# Mutations in a helical minibinder against a Lamiales S-protein homolog

The site on this S-protein homolog from Lamiales consisted mostly of loops, where aromatic side chains lay among polar backbone groups. A binder had to cover the greasy rings without stranding those groups away from both water and hydrogen-bond partners. All structures and outcomes below are model predictions, untested by experiment.

Target sequence: MRYTIVYIPLFLLFTWTNHIRVIAQEKRTCFATYRYEIHVINNLPPKSAPLVIHCASGDDDLGNHTLTYKQDYHWDFCENFVFSTLFFCHFRWGTKEKALEVFNAHWRKRCDDGYCYWEARNDGLYVSTGLNEDIYFKKYVDWQNRKG

Starting binder sequence: SIEAEAKDLFREVRDILDDSDDDDDDDDDDDDDDDDDEELEDILRRLQRMLQELRVNGSGADNEEKESQAQQQISQLKSYLRRRRAQ

Here is the predicted structure of the unmutated complex.
Amino acid sequence: MRYTIVYIPLFLLFTWTNHIRVIAQEKRTCFATYRYEIHVINNLPPKSAPLVIHCASGDDDLGNHTLTYKQDYHWDFCENFVFSTLFFCHFRWGTKEKALEVFNAHWRKRCDDGYCYWEARNDGLYVSTGLNEDIYFKKYVDWQNRKG
Amino acid sequence: SIEAEAKDLFREVRDILDDSDDDDDDDDDDDDDDDDDEELEDILRRLQRMLQELRVNGSGADNEEKESQAQQQISQLKSYLRRRRAQ
């Protein structure tokens, strides 16, 4: 009889703590600095090769991510006091590639309201710093051919 | 509040670092970098006091995250000042 009571409370407590952590992690607040969120979106043709990205900073390696049509990979971080944050991404699409900075704390104009959107399209990489997506997307760079 | 004071300190560091390559008053003594370093060291000490206040007054998940971020900011600023002095 005693063991049944002990099991039930322990199980419920474990699930409660996990739910609380998930809720607390959905929105980061930054102490004294600005929060940035970077998005990389695959807007390549739907039946083409997937987009493979590898993004990293000096402190964080985000690893390889394979994006299919319209998938959105994003991450957030807090600006530091010495403006040292720099994220590079390497984009691969079949025989095409490009490596570039997707965030640099020294840029004079940074992401609007803390959001930066990067889009892979068939003719290159596009960037938007605004909330109105396609109106503010501008071509940033062309693809490079790995064999060319 | 502590957060408001920390934001003021962040703005002060930004102003110092953005103005550190100003070239007015050229050929005055080349020791003016010491004034910026002194200001940054004072800001570091003020951040360290704020971290201590967070540790004494704070509890809960939000304060633990703020404390961790403040420690990161202090560590990064210390490293920056050390690199400046080595040059």

The 87-residue binder initially met the target with three helices, mainly around target Phe31, Phe81 and Phe83. Every mutation was made in the binder, and each variant was compared with the reference, the best design up to that point.

## Leucine in place of Gln73

This variant ranked far lower than the starting design. In helix 3, Gln73 had hydrogen-bonded to the backbone of target Glu79 and Phe81. Leucine's side chain cannot form such bonds, which may explain why no reliable binding pose emerged.

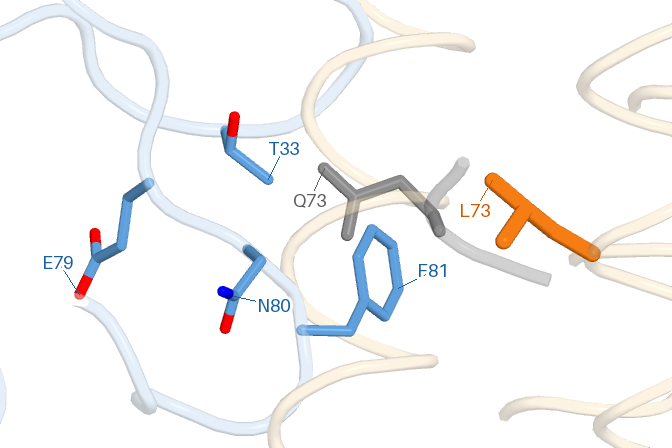
Leucine in place of Gln73, overlaid on the earlier pose near target Glu79 and Phe81, with the old side chain gray, the new one orange and target residues blue. Only one of the repeated predictions is pictured each time, with dashes for its possible hydrogen bonds; some don't hold up in repeat predictions, and the text doesn't count them.

## Tyrosine in place of Phe10, phenylalanine in place of Lys66, isoleucine in place of Gln69

Together these were predicted to weaken binding greatly, and the binder could not be placed with confidence. Phe10 had nestled among target Tyr34, Phe81 and Phe83, Lys66 had lain against target Phe31, and Gln69 had hydrogen-bonded to the target backbone at Thr29 and Phe31. Burying a hydroxyl or losing those bonds could each have been costly.

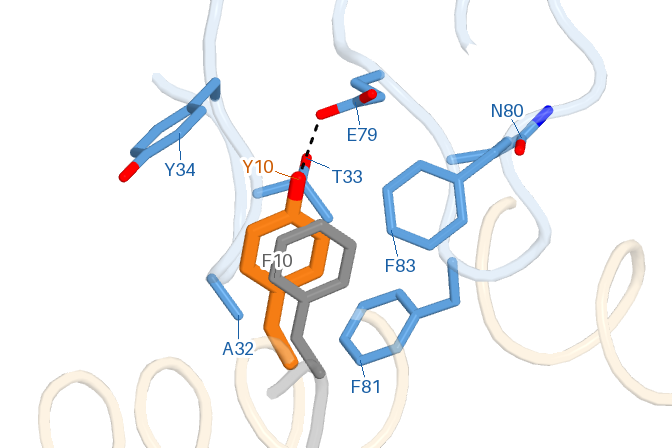
Tyrosine in place of Phe10, with target Tyr34, Phe81 and Phe83.

## Lysine in place of Leu54

The variant came out behind in the prediction, with no dependable pose. Leu54 in helix 2 had rested against target Phe31, where a charged group was probably harder to accommodate than a hydrocarbon.

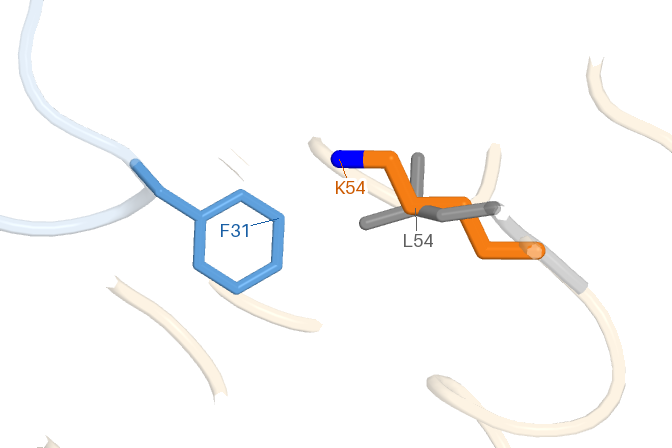
Lysine in place of Leu54, with target Phe31.

## Isoleucine in place of Met50

The modelled interface improved, and this variant became the reference. Met50 in helix 2 had made no consistent target contact, whereas Ile50 reached target Phe31, perhaps because its stiffer, branched side chain offered a firmer surface. Binder Gln73 also shifted its hydrogen bonding to the backbone of target Phe31.

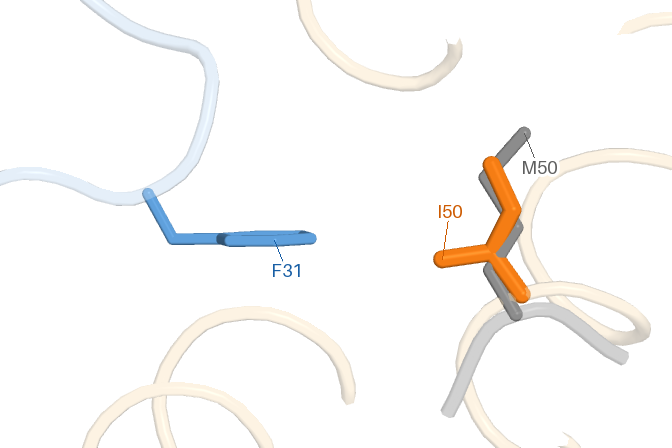
Isoleucine in place of Met50, with target Phe31.

## Leucine in place of Glu3

This mutation ranked lower than the new reference. Both side chains touched target Phe31 from helix 1, so the added hydrophobicity brought no new partner. The hydrogen bond from binder Gln73 moved from target Phe31 to Phe81, although its part in the result was unclear.

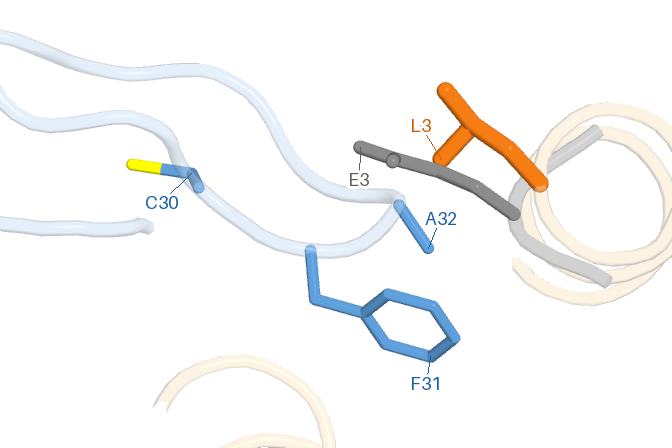
Leucine in place of Glu3, with target Cys30, Phe31 and Ala32.

## Tryptophan in place of Arg14

The ranking was essentially unchanged, and the reference was kept. Arg14 in helix 1 had contacted target Tyr34 and Phe83 while lying near the like charge of target Arg110. Tryptophan retained only Phe83, so relief from repulsion may have offset the lost packing.

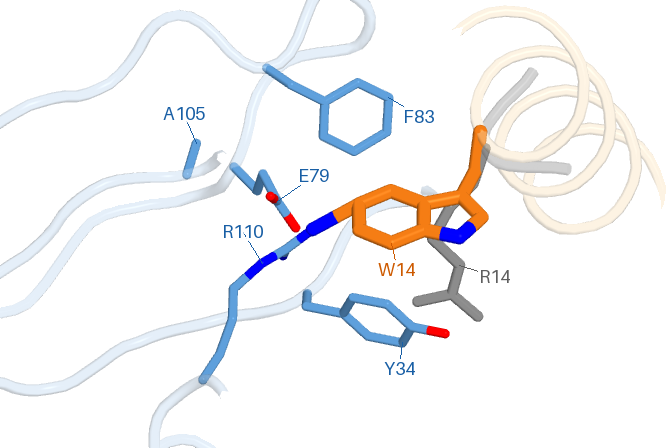
Tryptophan in place of Arg14, with target Tyr34, Phe83 and Arg110.

## Tyrosine in place of Glu3, leucine in place of Gln73, tyrosine in place of Gln76

The combination came out far behind in the prediction and lacked a trustworthy pose. Glu3 and Gln76 had touched target Phe31 and Asn80, respectively. Leucine again removed the hydrogen-bonding group at position 73, a plausible cause, though the bulky tyrosines may have contributed.

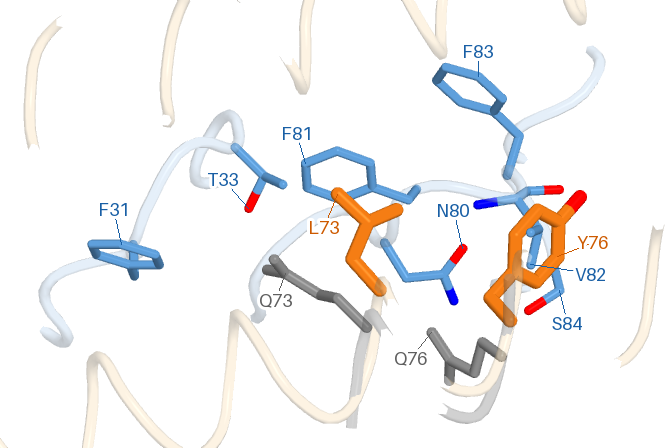
Tyrosine in place of Gln76 and leucine in place of Gln73, overlaid on the earlier pose near target Phe31, Asn80 and Phe81.

## Leucine in place of Ala6, valine in place of Phe10, phenylalanine in place of Gln76

Binding was predicted to weaken sharply, and the binder's placement became uncertain. Valine probably could not fill the space that Phe10 had occupied among the target's rings. The larger residues at positions 6 and 76 might also have crowded target Phe31 and Asn80.

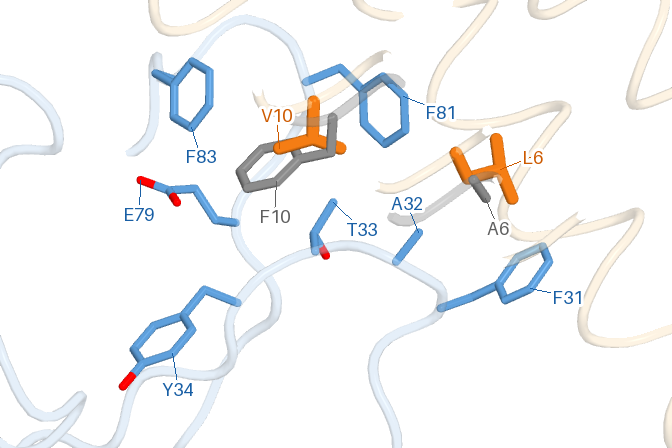
Valine in place of Phe10 and leucine in place of Ala6, with target Phe31, Tyr34, Phe81 and Phe83.

## Lysine in place of Arg14, alanine in place of Lys66, serine in place of Gln69

The modelled interface deteriorated severely. Lys14 kept target Phe83 but lost Tyr34, and Ala66 still met target Phe31. Ser69 only grazed that residue and made neither of glutamine's backbone hydrogen bonds, suggesting that it was too short, although its effect was not isolated.

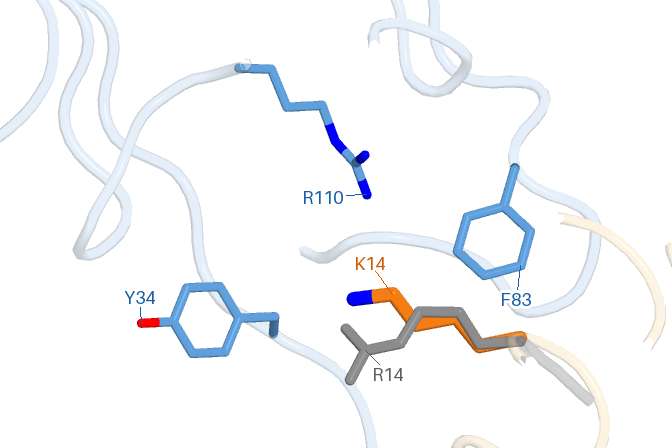
Lysine in place of Arg14, with target Tyr34, Phe83 and Arg110.

## Asparagine in place of both Ile50 and Lys66

This pair ranked lower. Asn66 preserved contact with target Phe31, but Asn50 lost it, consistent with a preference for a branched, nonpolar side chain at position 50.

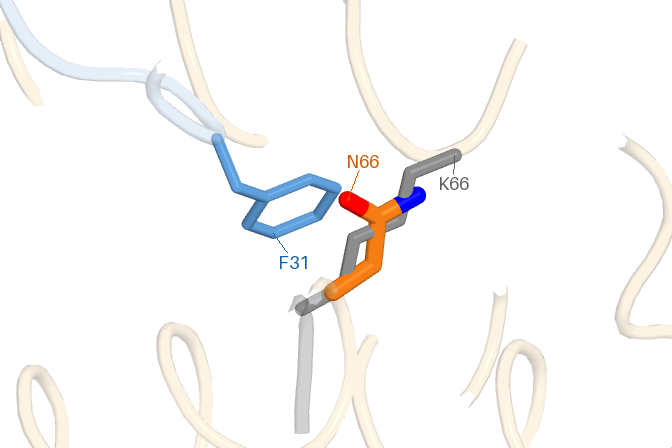
Asparagine in place of Lys66, with target Phe31.

## Glutamate in place of Ala70

Glutamate was predicted to weaken binding. Ala70 in helix 3 had sat against target Phe31, whereas Glu70 found no lasting partner. Binder Lys66 also lost that ring, and Gln69 its bond to target Thr29. New contacts elsewhere suggested that the larger, charged residue had shifted the binder.

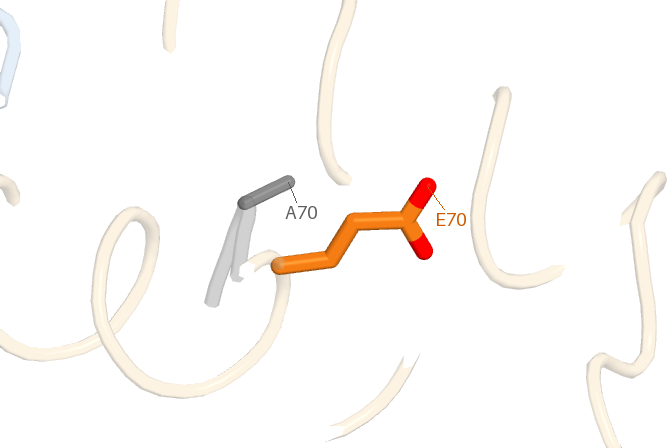
Glutamate in place of Ala70, with the old binder overlaid on the new pose and no target residue near enough to draw.

## Leucine in place of Ile2, glycine in place of Ala6

The pair came out ahead in the prediction and was carried forward with Ile50. Position 2 still only brushed target Phe31, while Gly6 traded packing against that ring for faint contact with target Ala32 and Phe81. Along helix 1, Lys7 gained contact with target Tyr34, Arg11 hydrogen-bonded to it, and Leu9 reached target Phe81. Removing a methyl group may have let the helix settle closer, but neither mutation was tested alone.

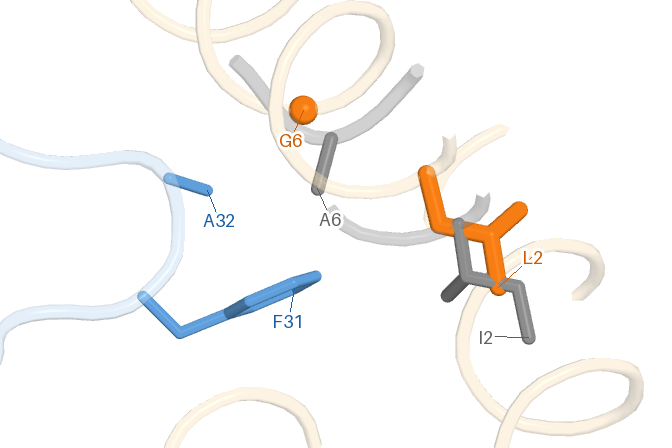
Glycine in place of Ala6 and leucine in place of Ile2, with target Phe31 and Ala32.

## Lysine in place of Leu2

Against the updated reference, lysine ranked lower. It skimmed target Phe31 as leucine had, while binder Val13 lost target Phe83. The local contacts did not explain the decline.

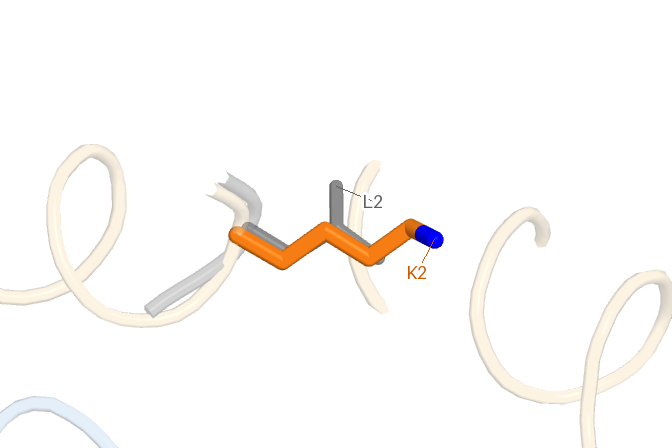
Lysine in place of Leu2, with no target residue near enough to draw.

## Phenylalanine in place of Leu2

The modelled interface deteriorated. Despite the added ring, contact with target Phe31 stayed marginal. Binder Val13 lost target Phe83 and binder Arg14 approached the like charge of target Arg110, hinting at an indirect effect.

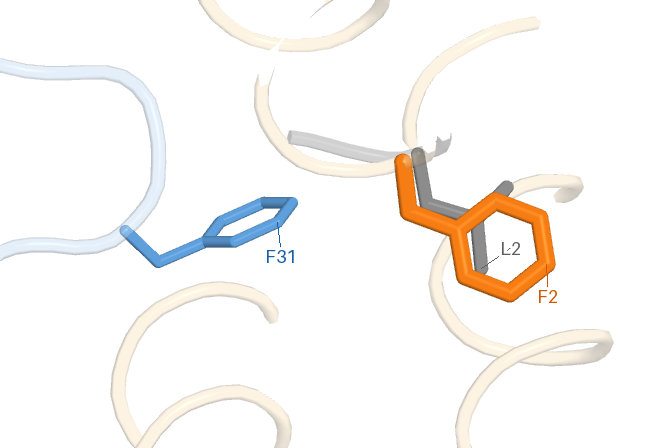
Phenylalanine in place of Leu2, with target Phe31.

## Leucine in place of Phe10

This variant finished about level with the reference and was not adopted. Leu10 kept target Thr33, Tyr34, Phe81 and Phe83 but lost Glu79, and binder Arg11 lost its hydrogen bond. A sizeable aliphatic residue apparently could do most of the ring's work.

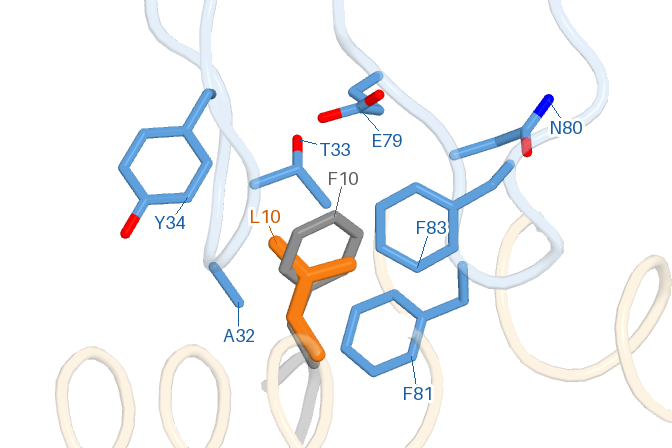
Leucine in place of Phe10, with target Thr33, Tyr34, Phe81 and Phe83.

## Isoleucine in place of Glu3, tryptophan in place of Arg14, serine in place of Gln69

These mutations ranked far lower and gave no convincing pose. In the reference, Glu3 had hydrogen-bonded to the target backbone at Ala32, and Gln69 at Thr29 and Phe31. Since Trp14 alone had been neutral in an earlier reference, losing these polar anchors seemed the likelier cause.

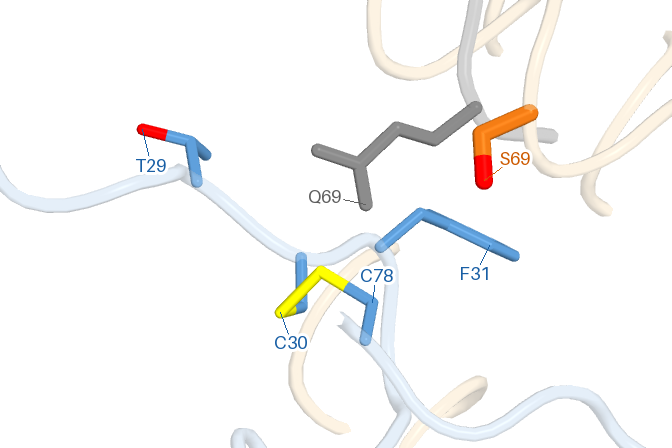
Serine in place of Gln69, with target Thr29, Cys30 and Phe31.

## Alanine in place of Gly6, glutamate in place of Arg11, histidine in place of Gln69

The prediction put this variant far behind. Glu11 still hydrogen-bonded to target Tyr34, but His69 kept only the backbone bond to target Phe31. Ala6 regained that ring while binder Leu9 and Val13 lost target Phe81 and Phe83, respectively. Both poorer seating of helix 1 and the missing bond may have mattered.

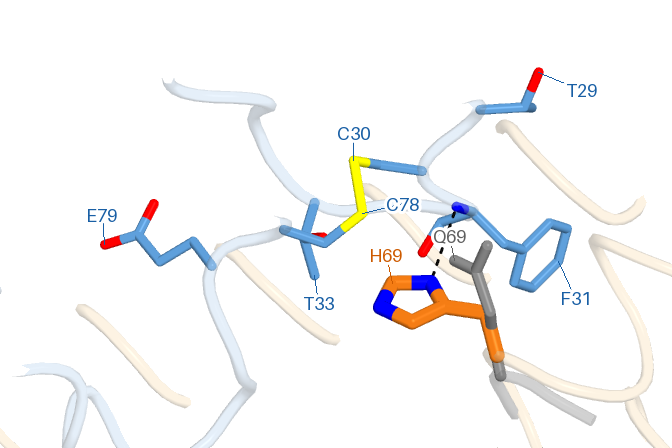
Histidine in place of Gln69, with target Thr29, Cys30 and Phe31.

## Tryptophan in place of Leu2, valine in place of Leu9, phenylalanine in place of Val13

This set was predicted to weaken binding greatly. Trp2 made no persistent contact, the shorter Val9 lost target Phe81, and Phe13 merely kept valine's partners. Binder Glu3 and Lys66 also left target Phe31, and Lys66 replaced Gln69 in bonding to target Thr29, suggesting a disturbed fit.

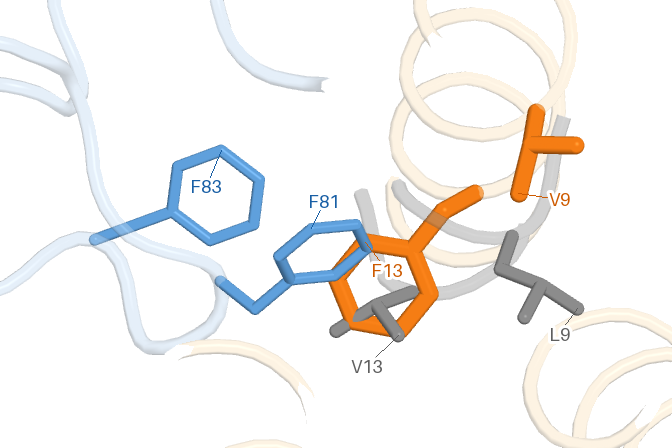
Phenylalanine in place of Val13 and valine in place of Leu9, with target Phe81 and Phe83.

## Glycine in place of Asp26, histidine in place of Gln73, glutamate in place of Gln76

The variant ranked higher and became the reference. Gln73 had by then retained only contact with target Phe81. His73 kept it, added target Thr33 and hydrogen-bonded to the backbone of target Phe31. Glu76 lightly touched target Asn80, Phe81 and Val82, while binder loop position 26 stayed out of steady contact. Histidine's polar ring offered the clearest explanation, though its contribution was not separated from the others.

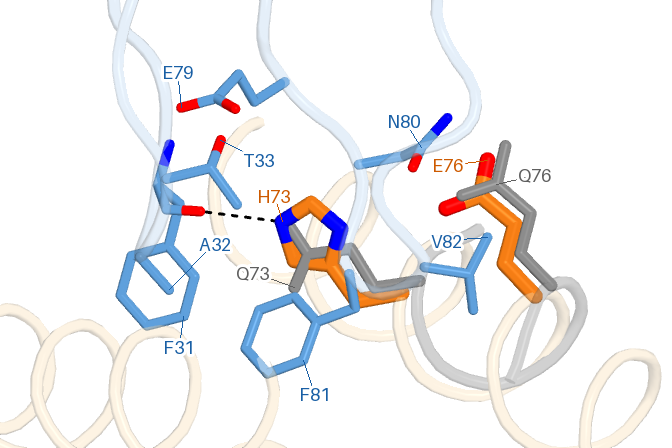
Histidine in place of Gln73 and glutamate in place of Gln76, with target Phe31, Thr33, Asn80 and Phe81.

## The resulting design and the target's preferences

That last variant was the best overall, ranking far higher than the start with a confidently predicted interface. It carried Leu2, Gly6, Gly26, Ile50, His73 and Glu76.

Final binder sequence: SLEAEGKDLFREVRDILDDSDDDDDGDDDDDDDDDDDEELEDILRRLQRILQELRVNGSGADNEEKESQAQQHISELKSYLRRRRAQ

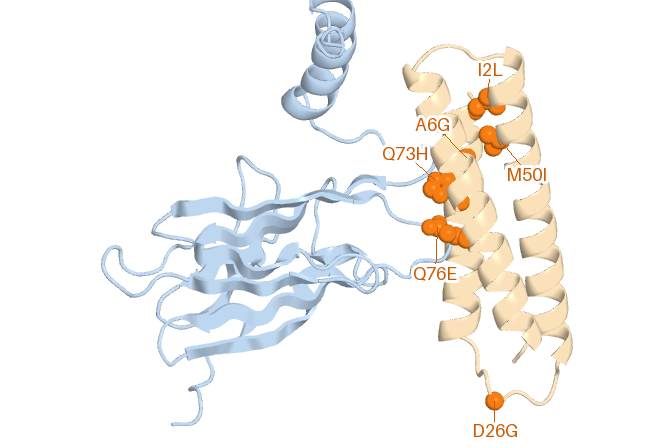
The whole final complex, with the target pale blue, the binder pale orange and side chains that differ from the start as orange spheres.

The predictions favored a close, nonpolar fit around the target's rings. Binder Ile50, Leu54 and the small Ala70 covered target Phe31, while binder Leu9, Phe10, Val13, Leu17 and Leu47 covered the patch formed by target Phe81 and Phe83. Position 10 accepted phenylalanine or leucine, and Gly6 was favored together with Leu2.

They also favored polar side chains able to reach the target's loop backbone: glutamate at binder position 3, glutamine at 69, and histidine or glutamine at 73. The changes to avoid, on this modelled evidence, were leucine at 3 or 73, charge at 54 or 70, and lysine or phenylalanine at 2. Every variant that replaced Gln69 also ranked far lower, although each carried other mutations.